Antibody Fv variants against a bacterial DOPA 4,5-dioxygenase

Target, bacterial DOPA 4,5-dioxygenase: MMKEDTINIVGFHAHIYFDADNRDAAARVREGLTQFEVQLGRWHDKPIGPHPQAMYQVAFLPDQFGKVVPWLMLNREGLDILIHPETGDDVADHTKHSLWLGEKLELNVEFLRPRTANASLRSIRAQGEGVTPE

Starting Fv, each chain numbered sequentially: VH: EVQLVESGGGLVQPGRSLRLSCAASGFTFSFYDMNWVRQAPGKGLEWVSGIDSFYNIISYADSVQGRFTISRDNGKNSLYLQMNSLRAEDTALYFCAKESWKLGGNPYMGVWGQGTMVTVSS VL: QSELTQPRSVSGSPGQSVTISCTGSSSNIGFDNDVHWYQQHPGKAPKLLISGNSYRASGVPDRFSGSKSGNTASLTISGLQAEDEADYYCQSYDGNTYREVFGTGTDVTVL

Folding the sequences together gives this model.
């Protein structure tokens, strides 16, 4: 079996799952993530897409992986976290390519379809639309 | 230069249909979430519908649910809004908007088109 | 329709400060989703003024500032100028309904 080349990974998503009882922990984790070069998604307080419960998404480029993921290992406050690459194969990325911190949740895989990799992550560093970094 | 150009508006009778188009240029269209936002004459902005770039998750305002259908064609760099069963209250200027972001924050509607006018009148 | 509440109009003389409130619910602003602000001059498309509650867009003067607390966001224009006469809209995301939500809009008049 030939090994897949990591050059095909355009970025990563982390999904921080929470519920009404631990929403404050999710907020503290989110605050801590602002120290890294990440895109912080909206808060979803109900299931959306393949995700079975409330969560927010964190998107980052490969060079942040070694900063973000170890930090989450130490600071997740018991929250369950899905971490997956973006390779263009959404089903594989959420299944055989996935990394779970805490309990592995059952995703709605019927929502996942093969796609070209989402290259919006490639622009995270190159452009702040209409804002100046400070 | 990022540009969004809406078309397909016009005068139409209630109960009829229109299809709006938004032609995108100056950026990689498939990378970005897109929205339709409308503004009735003399009124405020109302978000109509959005479609994300990753999962193609679609959402609609209550006022248009079941009557309007958003879609995108990444091969043609185009966003569409199919508007069925039009009502007088759908009369508005319809804007196409591209989501943008800065690191550490939620996306916002960073680029807007000039809008295309839809008038629903007997 | 779900919407964020803003005062219909505010006015001030040149050099004064005005503040525009934007009140949502626990499922949008109160769920800590960001508030963005847009400025719209007559006959023009809206343009981004403030993102992420308080971050000024490129080219926006520092007399514009934003803040958020609880279910309410605020936009303050200090040192009001004639060109600030426009409509202002806040916007957030409702994580319960999966919808973008605009404020009702505020007409700023410079006296």
């Amino acid at each position: 079996m030939m090994k897949e080349d990591t050059i095909n990974i355009v970025g990563f998503h982390a999904h921080i799952y929470f519920d009404a009882d631990n929403r404050d922990a999710a907020a503290r984790v989110r605050e801590g993530l602002t120290q890294f070069e990440v895109q912080l998604g909206r808060w979803h307080d109900k299931p959306i897409g393949p995700h079975p419960q409330a969560m927010y998404q964190v998107a980052f480029l490969p060079d942040q992986f070694g900063k973000v993921v170890p930090w989450l290992m130490l600071n997740r406050e018991g929250l369950d976290i899905l971490i997956h690459p973006e390779t263009g194969d959404d089903v594989a990325d959420h299944t055989k390519h996935s990394l779970w911190l805490g309990e592995k949740l059952e995703l709605n895989v019927e929502f996942l379809r093969p796609r070209t990799a989402n290259a919006s992550l490639r622009s995270i560093r190159a452009q702040g639309e209409g804002v100046t970094p400070e | 230069e990022v540009q969004l150009v809406e078309s397909g508006g016009g005068l139409v009778q209630p109960g009829r249909s229109l299809r709006l188009s938004c032609a995108a240029s100056g950026f990689t269209f498939s990378f970005y979430d897109m929205n339709w936002v409308r503004q009735a004459p003399g009124k405020g902005l109302e978000w109509v519908s959005g479609i994300d770039s990753f999962y193609n998750i679609i959402s609609y305002a209550d006022s248009v649910q079941g009557r309007f259908t958003i879609s995108r064609d990444n091969g043609k760099n185009s966003l569409y809004l199919q508007m069925n069963s039009l009502r007088a209250e759908d009369t508005a200027l319809y804007f196409c908007a591209k989501e943008s972001w800065k690191l550490g924050g939620n996306p916002y509607m960073g680029v807007w088109g000039q809008g295309t006018m839809v008038t629903v009148s007997s | 329709q779900s919407e964020l509440t803003q005062p219909r109009s505010v006015s001030g003389s040149p050099g004064q400060s005005v503040t525009i409130s934007c009140t949502g619910s626990s499922s949008n602003i109160g769920f800590d989703n960001d508030v963005h602000w847009y400025q719209q001059h007559p006959g023009k498309a809206p343009k981004l003024l403030i993102s992420g509650n308080s971050y000024r867009a490129s080219g926006v003067p520092d007399r514009f500032s934003g803040s958020k607390s609880g279910n309410t966001a605020s936009l303050t224009i200090s040192g009001l100028q004639a060109e600030d006469e426009a409509d202002y809209y806040c916007q957030s995301y409702d994580g319960n309904t999966y919808r973008e939500v605009f404020g009702t809009g505020t007409d700023v008049t410079v006296l």

All structures and effects on binding were computed rather than measured, and reflect how each predicted interface was scored.

The first step made heavy-chain S53Q in the starting design, where the CDR-H2 serine had no consistent target contact. Predicted binding was essentially unchanged, and the start remained the running best. The glutamine backbone hydrogen-bonded to target R115, but the pose shifted and heavy-chain F54 left target H94, so gain and loss may have cancelled.

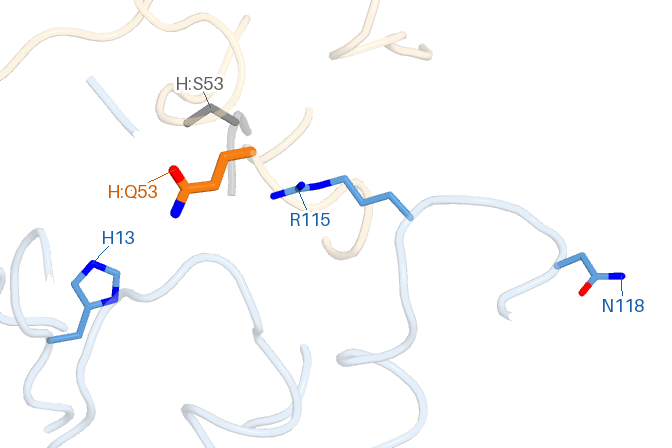
Heavy-chain S53Q with target H13, R115 and N118, showing the old side chain in gray, the new in orange and the target residues in blue. In every panel, a dashed line is a polar contact in that particular model; a bond that most other predictions lack is treated as absent in the text.

Step 2, light-chain Y98Q, replaced a CDR-L3 tyrosine that lay against target K46, P47 and I48 and hydrogen-bonded to the P47 backbone. The edit was favored by the calculation and entered the running best. Glutamine bonded to the backbones of both K46 and P47 while staying against I48, and the light-chain F31 backbone gained a bond to target W43. A flexible amide probably suited the exposed backbone of this loop better than a ring did.

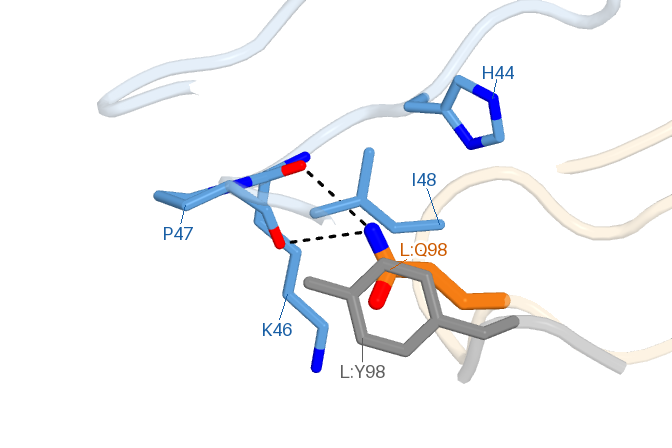
Light-chain Y98Q with target H44, K46, P47 and I48.

Step 3 tested light-chain Y93R. This CDR-L3 tyrosine rested on target R42 and H44 and hydrogen-bonded to H44. The predicted effect was strongly negative, and the edit was dropped. The complex could not be modelled reliably, although repulsion between the new arginine and target R42 was a plausible cause.

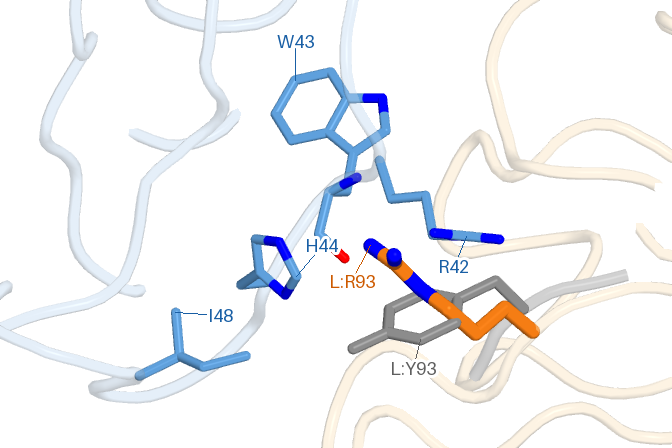
Light-chain Y93R laid onto the earlier pose, with target R42, W43 and H44.

In step 4, heavy-chain W101K replaced a CDR-H3 tryptophan that contacted target Q39. The variant scored level with the running best and was not adopted. Lysine still reached Q39, suggesting that this contact did not require a ring. In a shifted pose, heavy-chain F54 met target H84 while heavy-chain F31 left target R122.

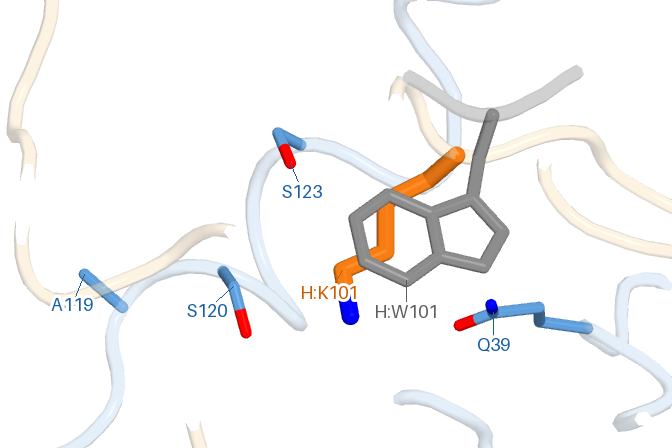
Heavy-chain W101K with target Q39, A119 and S120.

Step 5 combined heavy-chain W101H with light-chain Q98W. The old tryptophan touched target Q39, and the glutamine touched target I48 and bonded to the K46 and P47 backbones. This pair was predicted to bind more weakly and was set aside. Histidine added a hydrogen bond to Q39, but the new tryptophan lay against K46 and I48 without either backbone bond, and light-chain F31 lost its bond to target W43. The missing bonds may explain the result, though neither edit was isolated.

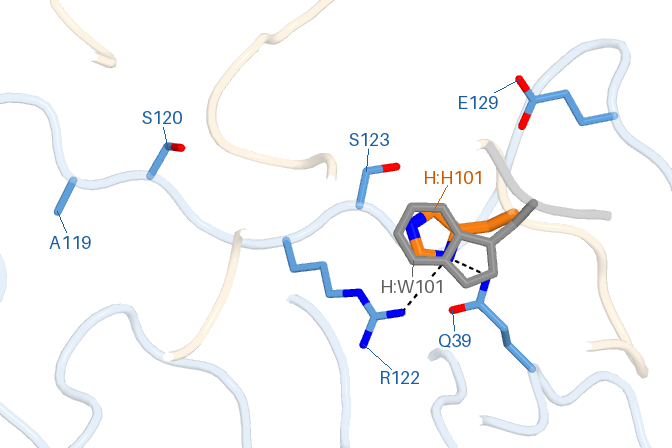
Heavy-chain W101H with target Q39, S120, R122 and E129.

Step 6 paired heavy-chain F54Q and G105Y. The CDR-H2 phenylalanine sat against target H13 and E86, and the CDR-H3 glycine bonded through its backbone to target Q39. Superior by the score, the variant became the running best. Glutamine only grazed target H13, Q57, H84, E86 and D90, as tyrosine did target L40. Heavy-chain L103 gained contact with target V38, while light-chain F31 lost its bond to target W43. An amide may have suited the polar patch around H13, but these faint contacts did not establish which edit helped.

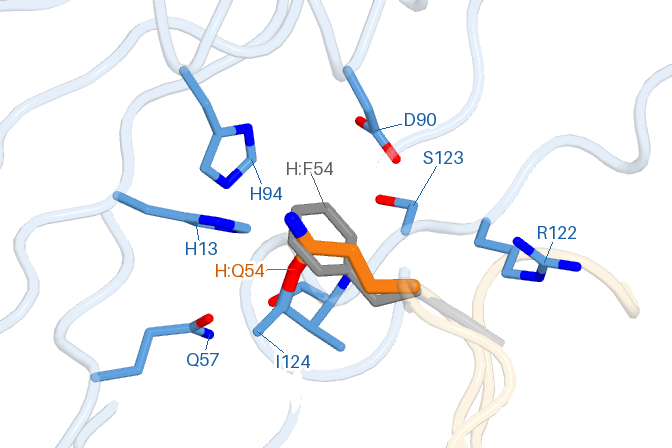
Heavy-chain F54Q with target H13, Q57, D90 and H94.

Step 7 made heavy-chain Q54D, changing the glutamine that skirted this patch, including target E86 and D90. The calculation disfavored it, and glutamine stayed. Aspartate contacted target R115 but brought its negative charge close to D90. Although heavy-chain N56 gained a hydrogen bond to D90, heavy-chain Y55 lost its contact with target P50 and its bonds to target H51 and H94. Charge repulsion probably disturbed the loop.

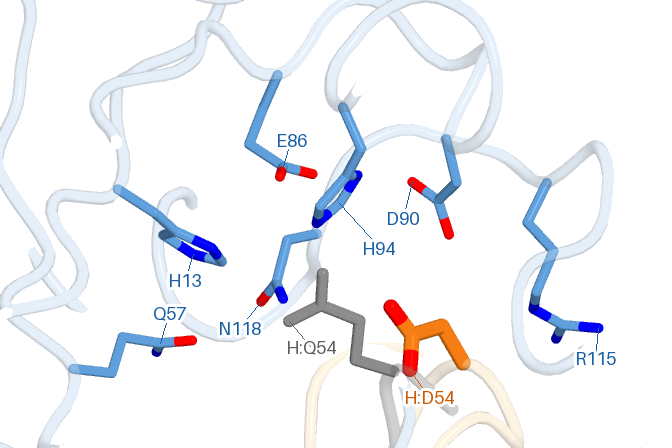
Heavy-chain Q54D with target H13, E86, D90 and R115.

Step 8, heavy-chain S53G, removed a side chain with no lasting hold on the target. The variant was predicted to bind much more weakly and was discarded. Glycine made no stable contact either, so the contacts did not explain the loss. Since glutamine had been tolerated here, glycine may have left CDR-H2 too flexible.

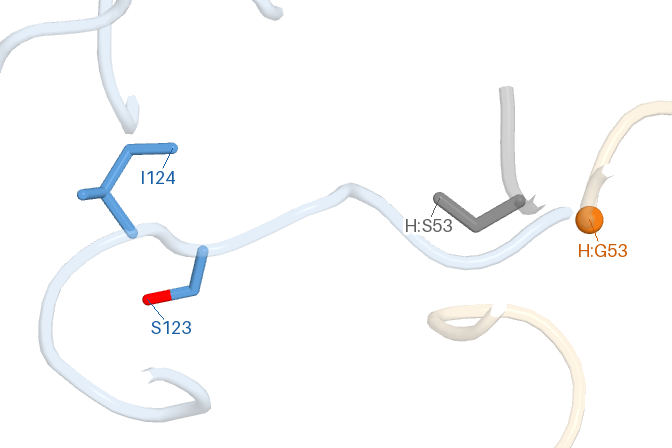
Heavy-chain S53G with target S123 and I124.

Step 9 joined heavy-chain G104W with light-chain D32G. The CDR-H3 glycine shared a backbone hydrogen bond with target V38, and the CDR-L1 aspartate brushed target R23 and W43. The predicted effect was large and positive, and both edits were carried forward. Tryptophan kept the V38 bond, lay against target T34 and bonded to the T34 and F36 backbones. The new light-chain glycine remained peripheral, and heavy-chain N106 lost its bond to the target G41 backbone. The added tryptophan contacts offered a possible explanation, but removal of the aspartate could also have contributed.

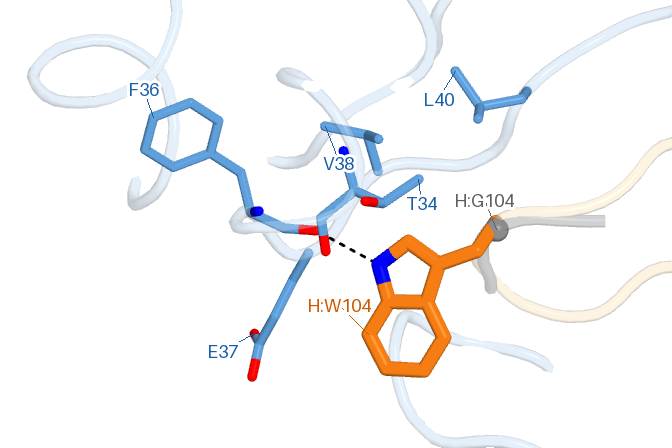
Heavy-chain G104W with target T34, F36, E37 and V38.

Step 10 applied heavy-chain Y108Q to a CDR-H3 tyrosine that had no persistent target partner at this stage. The result was inferior by the score, so tyrosine was retained. Glutamine also lacked a partner, and heavy-chain N106 regained its bond to target G41, leaving the decline unexplained by contacts. The ring may have supported the shape of the loop.

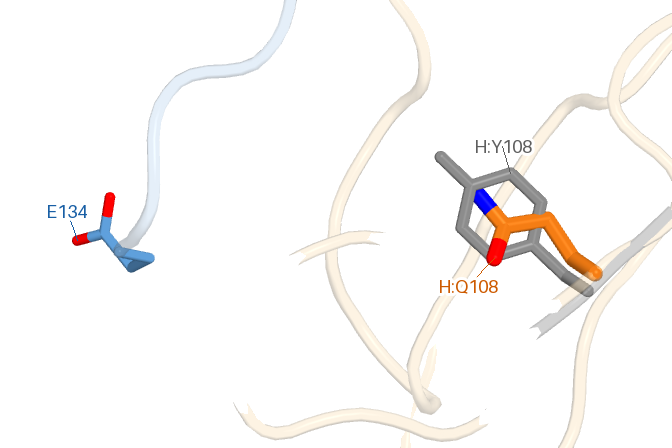
Heavy-chain Y108Q with target E134.

Step 11 introduced heavy-chain F31S and K102Q, at a CDR-H1 phenylalanine lying against target R122 and a CDR-H3 lysine touching target E134. The calculation strongly disfavored the pair, and neither was kept. No dependable pose emerged. Losing a ring beside arginine, a positive charge beside glutamate, or both could have been responsible.

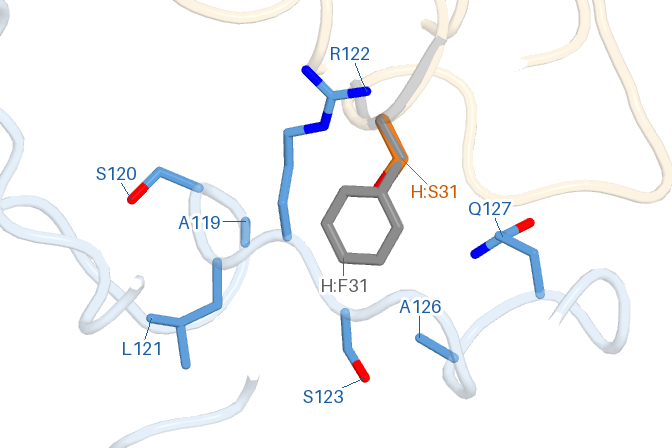
Heavy-chain F31S laid onto the earlier pose, with target A119, R122 and S123.

Step 12 combined heavy-chain E99Y with light-chain Q98W. The CDR-H3 glutamate formed a salt bridge with target R42, while the glutamine touched target K46 and I48 and bonded to the K46 and P47 backbones. Weaker binding was predicted, and the running best stood. Tyrosine replaced the salt bridge with a hydrogen bond, and tryptophan again kept the packing without the backbone bonds. Either loss may have outweighed a restored bond between heavy-chain N106 and target G41.

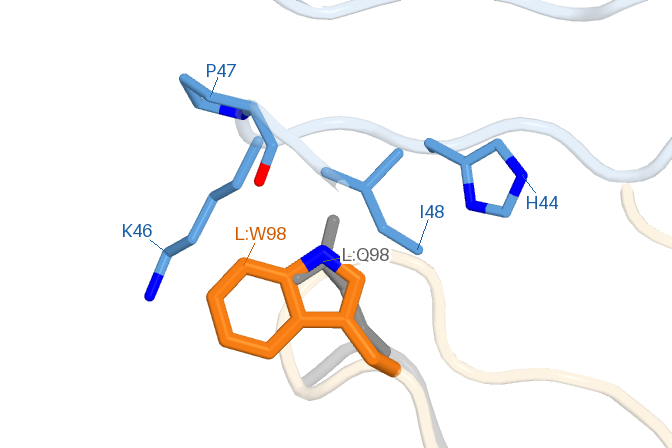
Light-chain Q98W with target K46, P47 and I48.

Step 13 made light-chain Y93R and G95L in CDR-L3, where tyrosine engaged target R42 and H44 and glycine bonded backbone to backbone with target D45. The variant was far inferior by the score and was abandoned. Its placement on the target was uncertain. Because Y93R alone had behaved similarly, the arginine was probably sufficient, and the effect of leucine remained unknown.

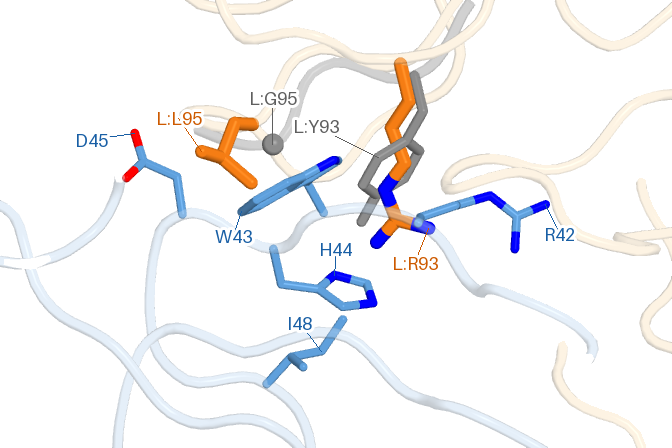
Light-chain Y93R and G95L laid onto the earlier pose, with target R42, H44 and D45.

Step 14 tested heavy-chain F31V with light-chain G32L, replacing the ring against target R122 and a glycine at the edge of target R23 and W43. The predicted effect was strongly negative, and both edits were dropped. In a displaced pose, valine had no regular partner and leucine only skimmed target V10, G11, H13 and E86. Heavy-chain Q54 lost a hydrogen bond to target H13, and heavy-chain Y55 lost its hold on target H51. Either the missing ring or the added bulk in CDR-L1 might have moved the Fv.

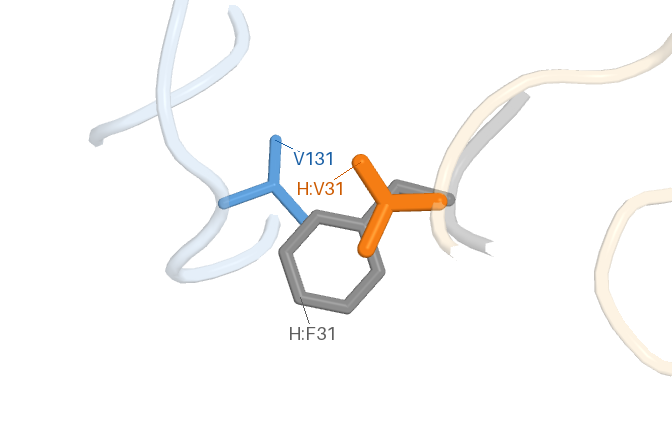
Heavy-chain F31V with target V131, the old binder laid onto the new pose.

Step 15 paired heavy-chain F31Q with light-chain N96W. The phenylalanine contacted target R122, and the backbone of the CDR-L3 asparagine bonded to target K46. Predicted to bind far more weakly, this variant was not retained. The pose moved, neither new residue held a contact, heavy-chain Y55 left target L112, and light-chain F31 lost its backbone bond to target R23. Every replacement of heavy-chain F31 had thus accompanied a large decline, suggesting a role for the ring, although none was tested alone.

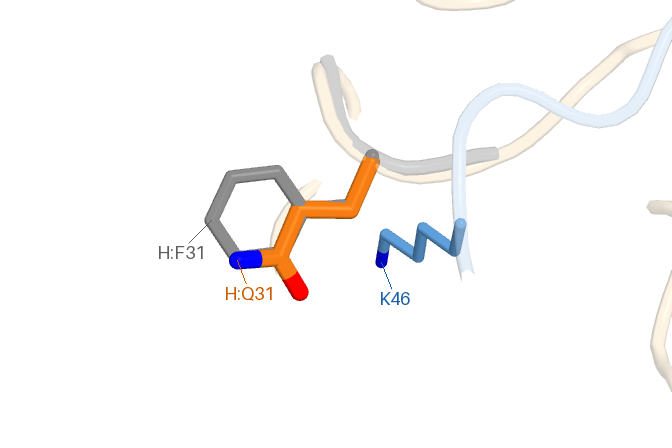
Heavy-chain F31Q with target K46, the old binder laid onto the new pose.

Step 16 made light-chain F31G. This CDR-L1 phenylalanine lay against target F18, R23, W43 and D45 and bonded through its backbone to R23. The variant was predicted to bind more tightly and became the running best. Glycine kept only the R23 bond, and heavy-chain N106 recovered its bond to target G41. Given the lost packing, the contacts explained little, but removing the ring may have let neighboring loops settle more comfortably.

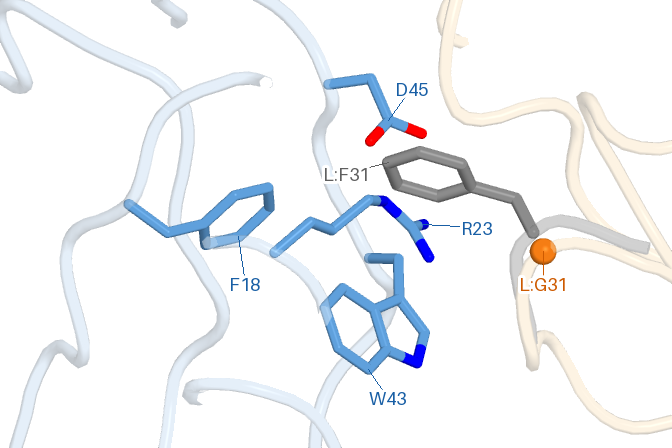
Light-chain F31G with target F18, R23, W43 and D45.

Step 17 combined heavy-chain P107Q with light-chain N96K, at a CDR-H3 proline against target R42 and the asparagine whose backbone bonded to target K46. The predicted effect was neutral, leaving the running best in place. Both contacts survived, which probably explained the tolerance. New contacts from the lysine to target D45 and from light-chain N33 to target R42 brought no evident benefit.

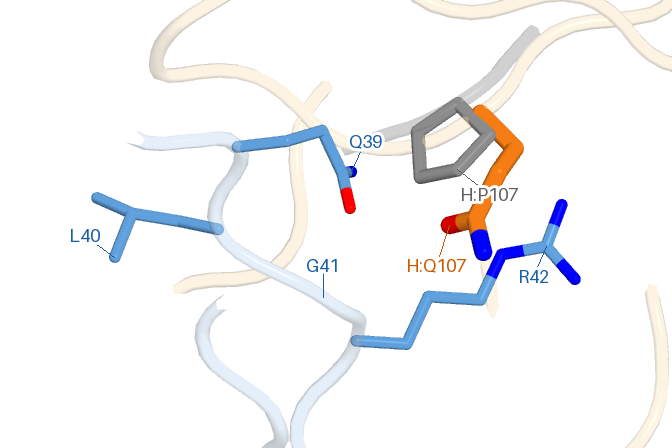
Heavy-chain P107Q with target Q39, L40, G41 and R42.

The overall best was the design from step 16, carrying heavy-chain F54Q, G104W and G105Y and light-chain F31G, D32G and Y98Q. Its interface was modelled with confidence, and it was predicted to bind much more tightly than the start.

Final Fv: VH: EVQLVESGGGLVQPGRSLRLSCAASGFTFSFYDMNWVRQAPGKGLEWVSGIDSQYNIISYADSVQGRFTISRDNGKNSLYLQMNSLRAEDTALYFCAKESWKLWYNPYMGVWGQGTMVTVSS VL: QSELTQPRSVSGSPGQSVTISCTGSSSNIGGGNDVHWYQQHPGKAPKLLISGNSYRASGVPDRFSGSKSGNTASLTISGLQAEDEADYYCQSYDGNTQREVFGTGTDVTVL

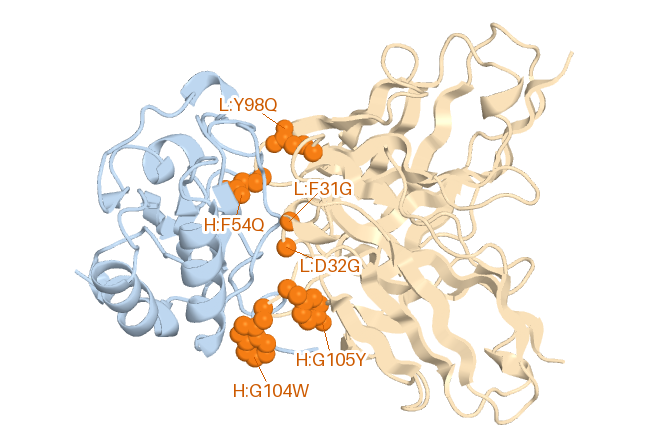
The final complex, with the target in pale blue, the binder in pale orange and side chains that differ from the start as orange spheres.

Taken together, the predictions favored a binder that followed the target from T34 to H51 and hydrogen-bonded to its exposed backbone. Glutamine at light-chain 98 was the clearest example, accompanied by heavy-chain W104 and N106 and light-chain N33 and G95. Target R42 was best served by acidic and aromatic neighbors, with heavy-chain D33 and light-chain E100 forming salt bridges in the final model and light-chain Y93 spanning R42 and H44. In CDR-H2, the preferred design placed a neutral amide at heavy-chain 54 beside target H13, tyrosine at 55 against target P50, H51, H94 and L112, and isoleucine at 57 against target I48 and G49. Glycine was favored over phenylalanine at light-chain 31, whereas heavy-chain 101 and 107 and light-chain 96 tolerated some change.

The predictions argued against placing like charges together, as with arginine at light-chain 93 or aspartate at heavy-chain 54. They also disfavored glycine at heavy-chain 53 and glutamine in place of heavy-chain Y108, despite little direct contact there when tested. On the less certain evidence of paired edits, they favored keeping heavy-chain F31, E99 and K102 and avoiding tryptophan at light-chain 98.